Design review: a minibinder against a bacterial restriction endonuclease

The starting design was a 75-residue minibinder modelled against a bacterial restriction endonuclease, or possibly one domain of it. Its second strand lay along an exposed target strand, and its first helix covered the adjoining surface. All structures and shifts in binding described here were computed, not measured.

Target sequence: METSSAAAVLRSVCPAEWEDITHFLKTFELNPAHWLKAGGNRGSIAKEIDEMFGERGWREVRVDLLTQGLLIGKNGVVLDRLPEVRQEGYLVDNFKGRVALDVEWNAKDGNLDRDMSAYRAWHEAGVISAAVLITQDRVALKGLAEEIWASHQETLAPEQRRSKLPIDLDTSTTTNLEKAALRVRRGVMGTCPLLVIAATRDTWNGQTYSST

Starting design: GELKLRVVQVVKVSDDDDDDDIELLINTEVTARTDGDDDVPSLEFLLAAYKAFRRRVVERRRPRIRRVLRRLRRR

Structure prediction before any mutation:
């Protein structure tokens, strides 16, 4: 999914960054041993992806804002000192050249709103030419996860079998691709090119859960 | 690496045309950090971050500004 022809912008304006993204697309595999283990869906996959981009020169950028206000009257007299406001933790996981790239594997609404607001502002200011979000197609991956888990359980003795996945894929808030698509349709990105990449069944390396 | 940007914004908050002497001075310090010794982001990057959030800072303070202005008019 993309807005404002993001893939064309990346290829023509950000070719080195586009090469890194296409390298990721060709080499990243969804490994059940990493994905379906406890904690895998909450952070392990995002770290793996961040490491892949980090090895190619993408860097994490953290931005904090601290604001102080003075109400000033005639002759420069300070009438009031307003409470300090801190806006912290604005973080781009992977930044290179003029491209911001974040992994939103289990995106919450607040995280997507924060990310897209920043991308739009940075694009309007000329700091980025495009943004990239990497997420999952939760509907497609839930079916796949259930197939892989059931197949693994058949290799175990009946008393060792566990029907429940070690990760939670059933939360209603985990439809990350749909959440991003809704925001894009509402126009929150303005003219900022956004490329959304979603892991699907085709991302799976074909391995069973027991392979590591 | 680390880069800081300080932005000073002055906003008129008085309502009277003949009493345009009350202003809000907003001082914002924007800090951008990268891991280790990696390149520091540009000042344009910090300015864009400021622009993305500046409107919210002013709006959150409007009720207090109105209270202060009301007190001053009673004096």
């Amino acid at each position: 999914m993309e807005t404002s022809s993001a893939a064309a912008v990346l290829r023509s304006v950000c070719p080195a960054e586009w090469e890194d993204i296409t390298h990721f697309l060709k080499t990243f595999e969804l490994n059940p041993a990493h994905w379906l283990k406890a904690g895998g869906n909450r952070g392990s996959i995002a770290k793996e992806i961040d490491e892949m981009f980090g090895e190619r020169g993408w860097r994490e950028v953290r931005v904090d804002l601290l604001t102080q206000g003075l109400l000033i009257g005639k002759n420069g007299v300070v009438l009031d000192r307003l409470p300090e406001v801190r806006q912290e933790g604005y973080l781009v996981d992977n930044f290179k050249g003029r491209v911001a790239l974040d992994v939103e594997w289990n995106a919450k609404d607040g995280n997507l709103d924060r990310d897209m607001s920043a991308y739009r502002a940075w694009h309007e200011a000329g700091v980025i030419s495009a943004a990239v979000l990497i997420t999952q197609d939760r509907v497609a991956l839930k079916g796949l996860a259930e197939e892989i888990w059931a197949s693994h359980q058949e290799t175990l003795a009946p008393e060792q079998r566990r029907s429940k996945l070690p990760i939670d894929l059933d939360t209603s808030t985990t439809t990350n691709l749909e959440k991003a698509a809704l925001r894009v349709r509402r126009g929150v990105m303005g003219t900022c090119p956004l490329l959304v990449i979603a892991a699907t069944r085709d991302t799976w390396n074909g391995q069973t859960y027991s392979s590591t | 690496g680390e880069l800081k940007l300080r932005v000073v914004q002055v906003v008129k908050v008085s309502d009277d045309d003949d009493d345009d002497d009350i202003e809000l001075l907003i001082n914002t310090e924007v800090t951008a950090r990268t891991d280790g010794d990696d390149d520091v982001p540009s000042l344009e990057f910090l300015l864009a971050a400021y622009k993305a959030f500046r409107r919210r800072v002013v709006e959150r303070r409007r009720p207090r500004i109105r209270r202060v202005l009301r007190r001053l008019r009673r004096r």

Binder residues E23 to R33 ran antiparallel to target residues I72 to R62, joined by backbone hydrogen bonds. On the binder's helix, F45 sat among hydrophobic target side chains, while R61 and R64 lay near target L82 and P83. Each candidate was made from the incumbent, the best design up to that point. Changes always refer to binder residues.

Candidate 1. F45->Y altered the helix residue resting against target V61, V63, F95, W122 and V127. Under this change, predicted affinity moved downward, and the starting design stayed. No reliable pose emerged. The added hydroxyl may have been hard to accommodate on a rigid ring in that setting.

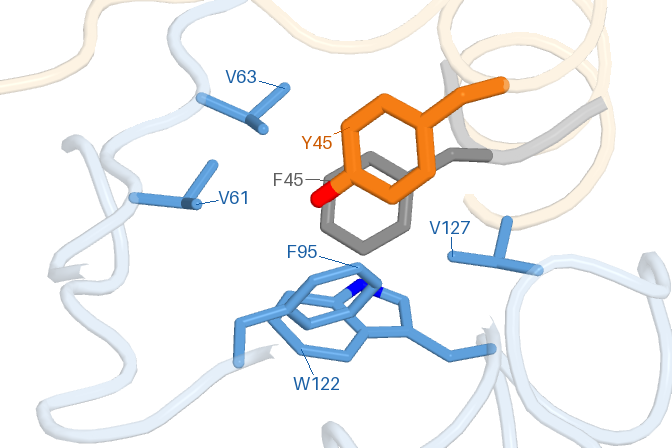
Binder F45->Y beside target V61, V63, F95, W122 and V127, with the old side chain gray, the new one orange and target residues blue. Dashes in these pictures mark polar contacts in a single prediction; only those that persist from model to model count as bonds in the text.

Candidate 2. V30->S changed a strand residue touching target L65, and R61->V a helix residue that contacted target L82 and V85 and hydrogen-bonded to the P83 backbone. Compared with the incumbent's, this variant's predicted affinity was far lower, and its placement was uncertain. Both changes shortened side chains that covered hydrophobic surface, so either could have been responsible.

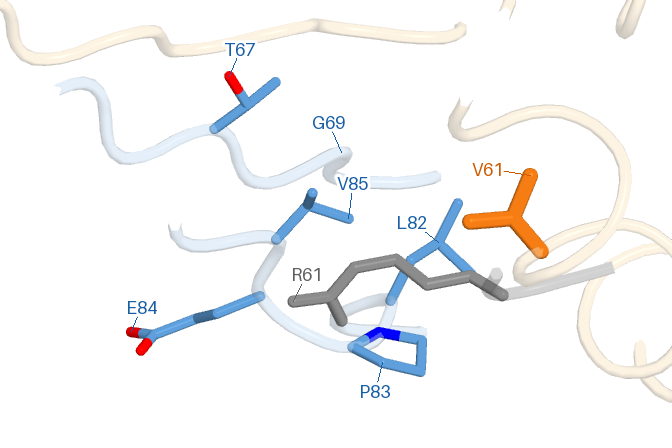
Binder R61->V with target T67, G69, L82, P83, E84 and V85.

Candidate 3. T28->W replaced a strand residue that touched target L65 and hydrogen-bonded to T67. D35->N removed a loop charge close to the like-charged target E60. Together, they appeared to disfavor binding strongly in the prediction, leaving no dependable pose. Tryptophan may have crowded the paired strands, though its effect was not isolated.

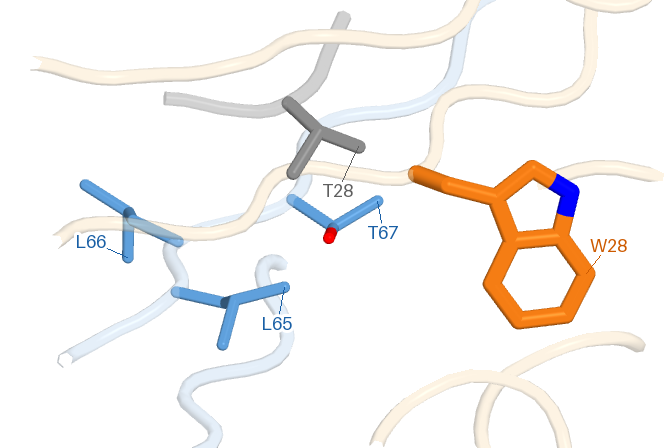
Binder T28->W, laid onto the earlier design's pose, with target L65, L66 and T67.

Candidate 4. N27->R altered a strand residue paired through its backbone with target Q68, and R61->W the helix residue over target L82, P83 and V85. Predicted affinity was raised, and this became the incumbent. R27 kept the pairing. W61 kept arginine's contacts and also reached target T67, Q68 and G69, although binder L24 and T28 lost some packing. The broad ring plausibly filled the space over the small target G69, but the credit belonged to the pair.

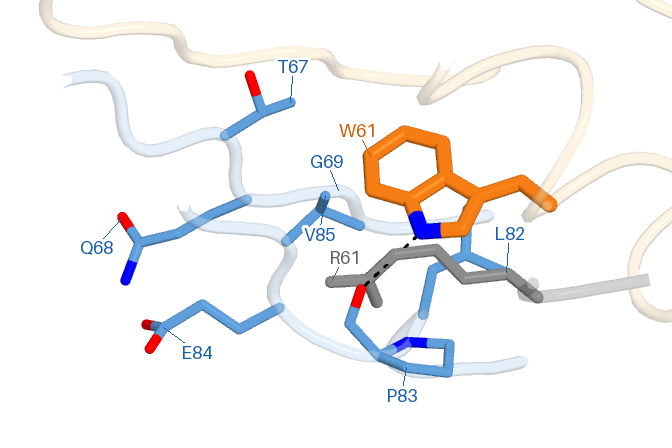
Binder R61->W with target T67, Q68, G69, L82, P83, E84 and V85.

Candidate 5. T34->V changed a strand residue that only grazed target E60 and V61. Computed affinity hardly moved, and the incumbent stayed. Valine settled against target R59 and V61, apparently too peripheral a contact to matter.

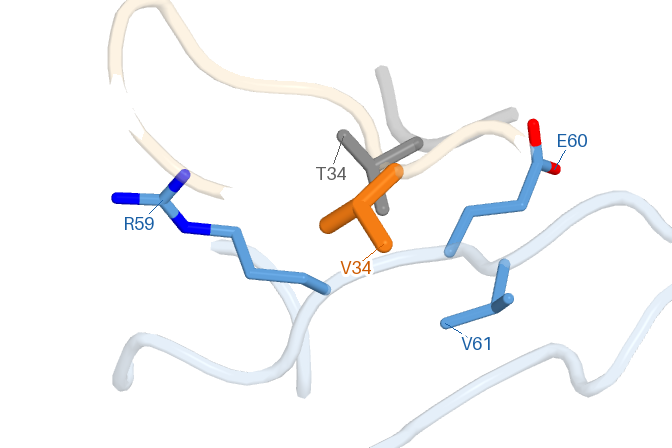
Binder T34->V with target R59, E60 and V61.

Candidate 6. R33->K altered a strand residue that paired with the backbone of target R62, sat near its positive charge and formed a salt bridge with D64. R60->Q changed a helix residue just brushing target V85. Predicted affinity was about the same, so neither was kept. K33 preserved the pairing but lost both the salt bridge and the like-charge contact, which may have offset each other. Q60 remained marginal.

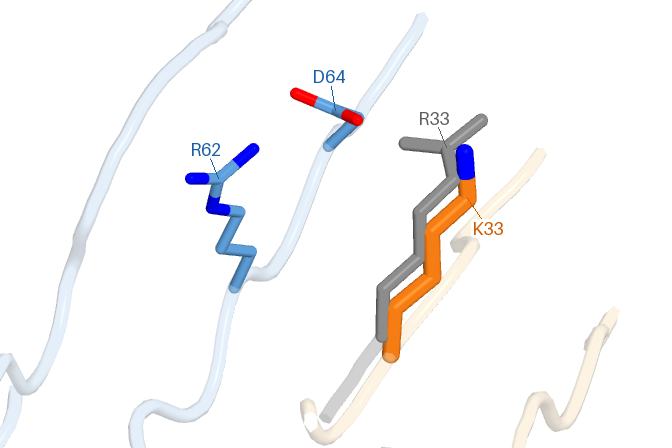
Binder R33->K with target R62 and D64.

Candidate 7. R27->H and T31->H changed strand residues paired with target Q68 and D64. On the helix, E44->I replaced a residue skimming target V127, and V57->Y one lying against T67 and V85. The set appeared roughly binding-neutral in the model and was not adopted. Each new residue kept its predecessor's contacts. Backbone pairing probably made those strand positions tolerant, and the larger Y57 found no new partners.

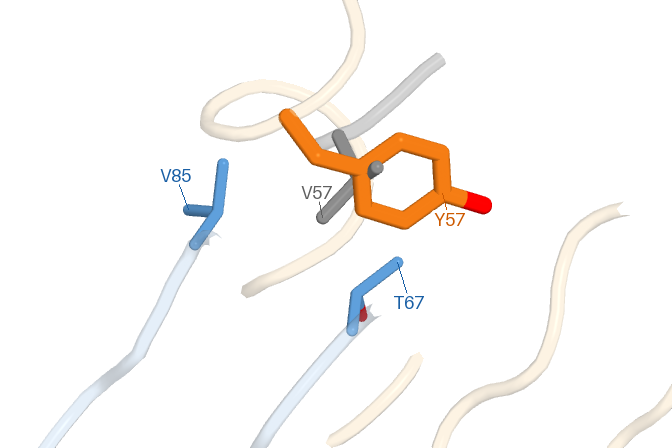
Binder V57->Y with target T67 and V85.

Candidate 8. D20->W and D39->Q replaced loop residues salt-bridged to target K74 and R59. E29->M changed a strand residue paired with target L66, and W61->T removed the ring beside target G69, L82 and V85. Predicted affinity was greatly lowered, and no trustworthy pose remained. Losing the ring and the salt bridges could each have contributed.

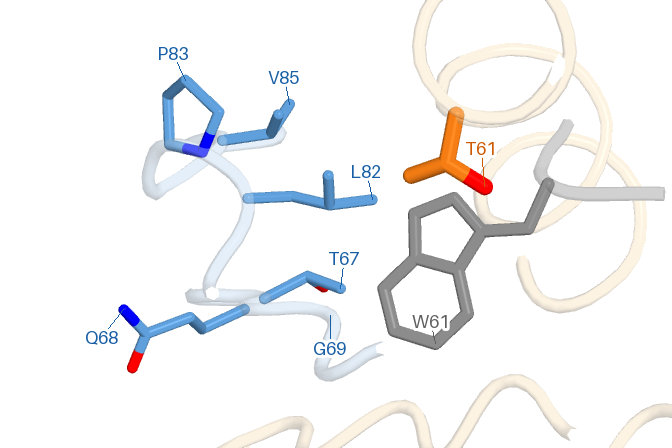
Binder W61->T with target T67, Q68, G69, L82, P83 and V85.

Candidate 9. T31->I altered the strand residue paired with target D64, and W61->Y the ring spanning target T67 to G69, L82 and V85. Modelled affinity stayed about level, and the incumbent remained. I31 kept the pairing. Y61 lost target T67 and Q68 but hydrogen-bonded to the backbones of G69 and P83, perhaps compensating in part.

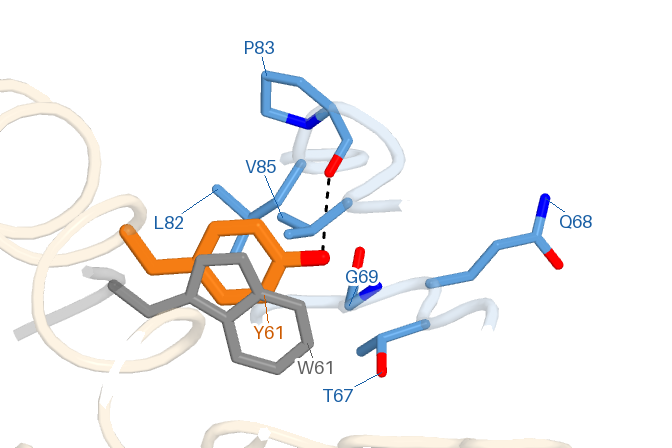
Binder W61->Y with target T67, Q68, G69, L82, P83 and V85.

Candidate 10. F45->Q replaced the helix ring then touching target V61, V63, W122 and V127. This variant's predicted affinity was far higher, making it the incumbent. Q45 hydrogen-bonded to the backbones of target G97 and V127 while still touching V127. Binder V40 gained contact with target F95, and binder D38 took over from D39 in the salt bridge to target R59. The site had looked hydrophobic, but a flexible amide could apparently satisfy backbone groups that phenylalanine could not and that a rigid tyrosine may have been poorly placed to meet.

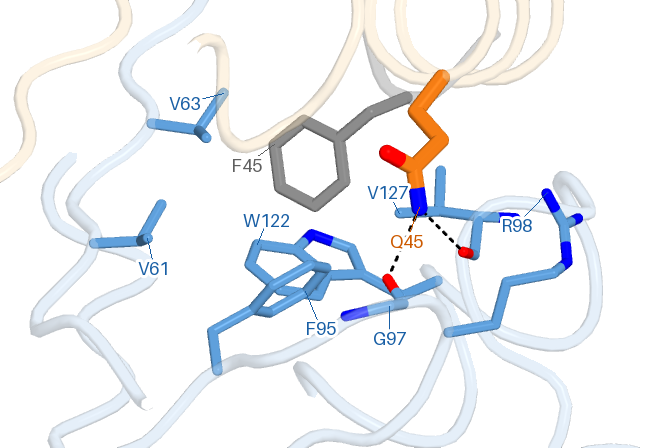
Binder F45->Q with target V61, V63, F95, G97, R98, W122 and V127.

Candidate 11. L24->I and A32->I changed strand residues in faint contact with target L70, L71 and L82, and with R62 and V63, respectively. D35->E lengthened the loop residue hydrogen-bonded to the target E60 backbone. A49->E put a charge on the helix where alanine grazed target L65, A125 and V127. Together, they appeared to disfavor predicted binding heavily, and the pose became unreliable. Burying glutamate among hydrophobic residues was one plausible cause.

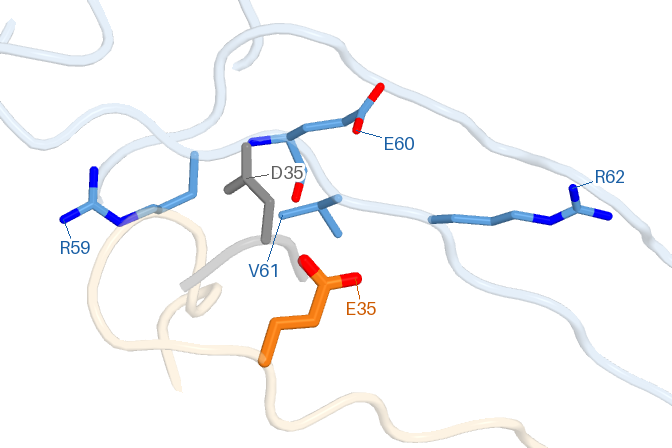
Binder D35->E, laid onto the earlier design's pose, with target R59, E60, V61 and R62.

Candidate 12. D35->S removed the loop's negative charge beside target E60. Predicted affinity was neither clearly raised nor lowered, so D35 stayed. Serine kept the hydrogen bonds to the E60 backbone, suggesting that the repulsion had cost little.

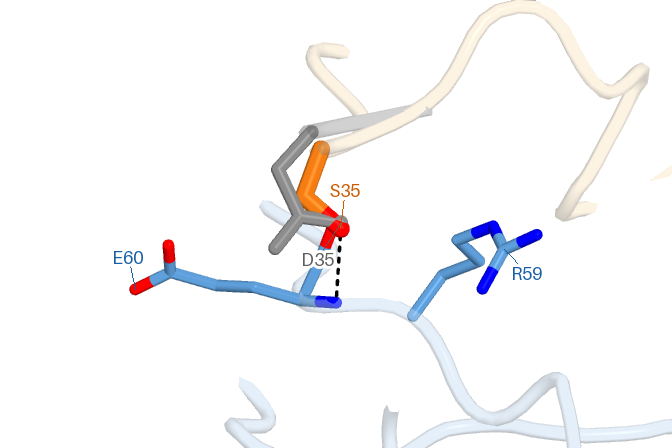
Binder D35->S with target R59 and E60.

Candidate 13. T31->I, now alone, changed the strand residue paired with target D64. Computed affinity barely shifted, and the incumbent stayed. The backbone bond persisted, consistent with a position where the side chain contributed little.

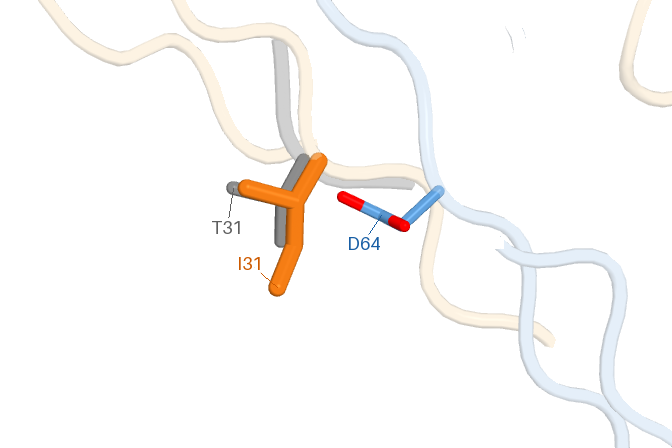
Binder T31->I with target D64.

Candidate 14. I22->V shortened a loop residue touching target L71 and L79. On the helix, A48->R and A49->Y replaced alanines that skimmed target A125 and V127, with A49 also near L65. F53->Q removed a ring contacting target L65, L66 and V85 to Q87. Predicted affinity was higher, and all the changes were carried forward. Y49 reached target V63, L65 and W122, while Q53 kept L65 and hydrogen-bonded to Q87. These gains may have outweighed V22 losing target L71 and R48 approaching the like-charged target R98, but none was tested separately.

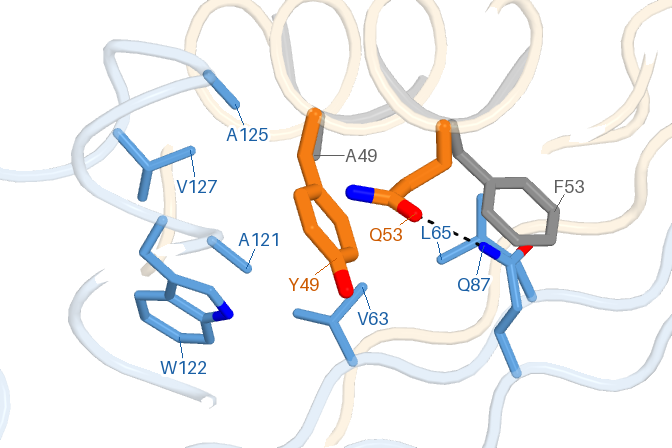
Binder F53->Q and A49->Y with target V63, L65, Q87, A121, W122, A125 and V127.

Candidate 15. L24->S and A32->W changed strand residues that touched target L71 and grazed R62 and V63, respectively. D35->Q and V40->W changed loop residues against target E60 and F95. In the prediction, the combination strongly disfavored binding. The binder adopted a different pose, in which none of the new residues held a steady target contact. Added bulk and lost leucine packing may have displaced the strand.

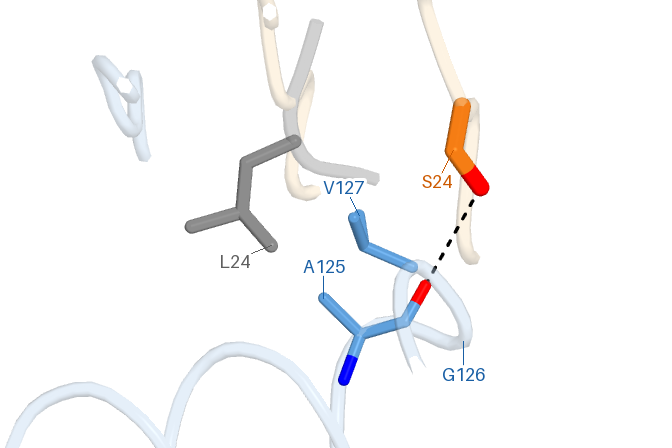
Binder L24->S, with the old binder laid onto the new pose, near target A125, G126 and V127.

Candidate 16. W61->Y, now alone, replaced the ring covering target T67 to G69, L82 and V85. Predicted affinity was lowered, and tryptophan stayed. Tyrosine again bonded to the target G69 and P83 backbones and gave up T67 and Q68, while binder R64 lost its hydrogen bond to the target R81 backbone. Since candidate 9 had tolerated tyrosine, tryptophan's advantage seemed to depend on the surrounding design.

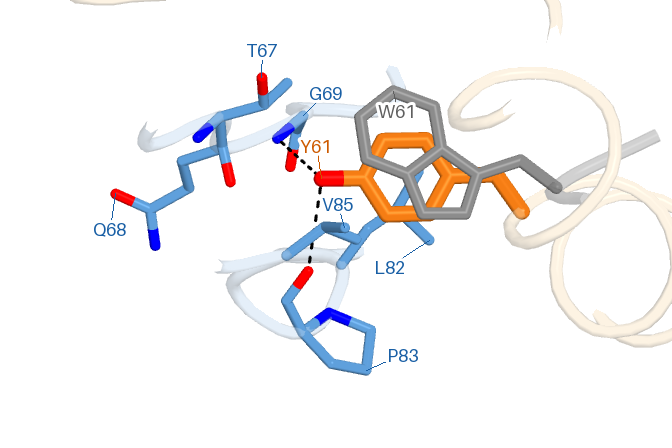
Binder W61->Y with target T67, Q68, G69, L82, P83 and V85.

Candidate 14 was the best overall, with a confidently modelled interface and predicted binding far better than the start's. It carried I22->V, N27->R, F45->Q, A48->R, A49->Y, F53->Q and R61->W.

Final design: GELKLRVVQVVKVSDDDDDDDVELLIRTEVTARTDGDDDVPSLEQLLRYYKAQRRRVVERWRPRIRRVLRRLRRR

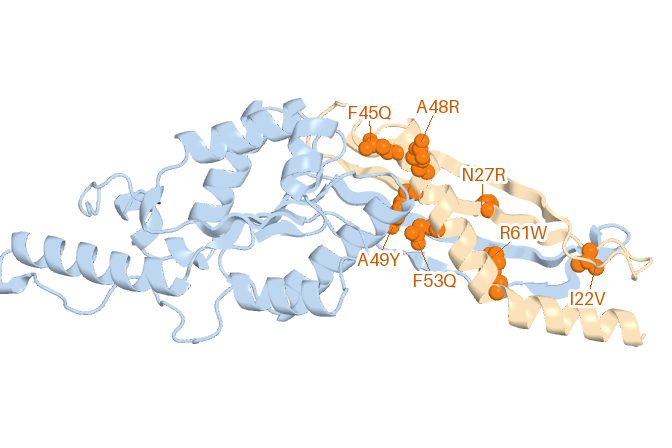
The final complex, with the target pale blue, the binder pale orange and side chains that differ from the start as orange spheres.

The predictions favored a binder strand paired along target E60 to I72, with a helix covering the neighboring surface. The clearest side-chain preference was glutamine at binder position 45, bonding to the target G97 and V127 backbones. Position 61 favored a large aromatic, preferably tryptophan, over target G69, L82 and V85. Tyrosine at 49 against target V63, L65 and W122, and glutamine at 53 toward target Q87, were favored as part of a group. Binder positions 27, 31 and 34 tolerated the substitutions tried, as did 35 with serine.

The predictions argued against tyrosine at binder position 45. Less certainly, because these changes came in combinations, they argued against small residues at 61, serine at 24 or 30, bulk at 28, 32 or 40, and glutamate at 49.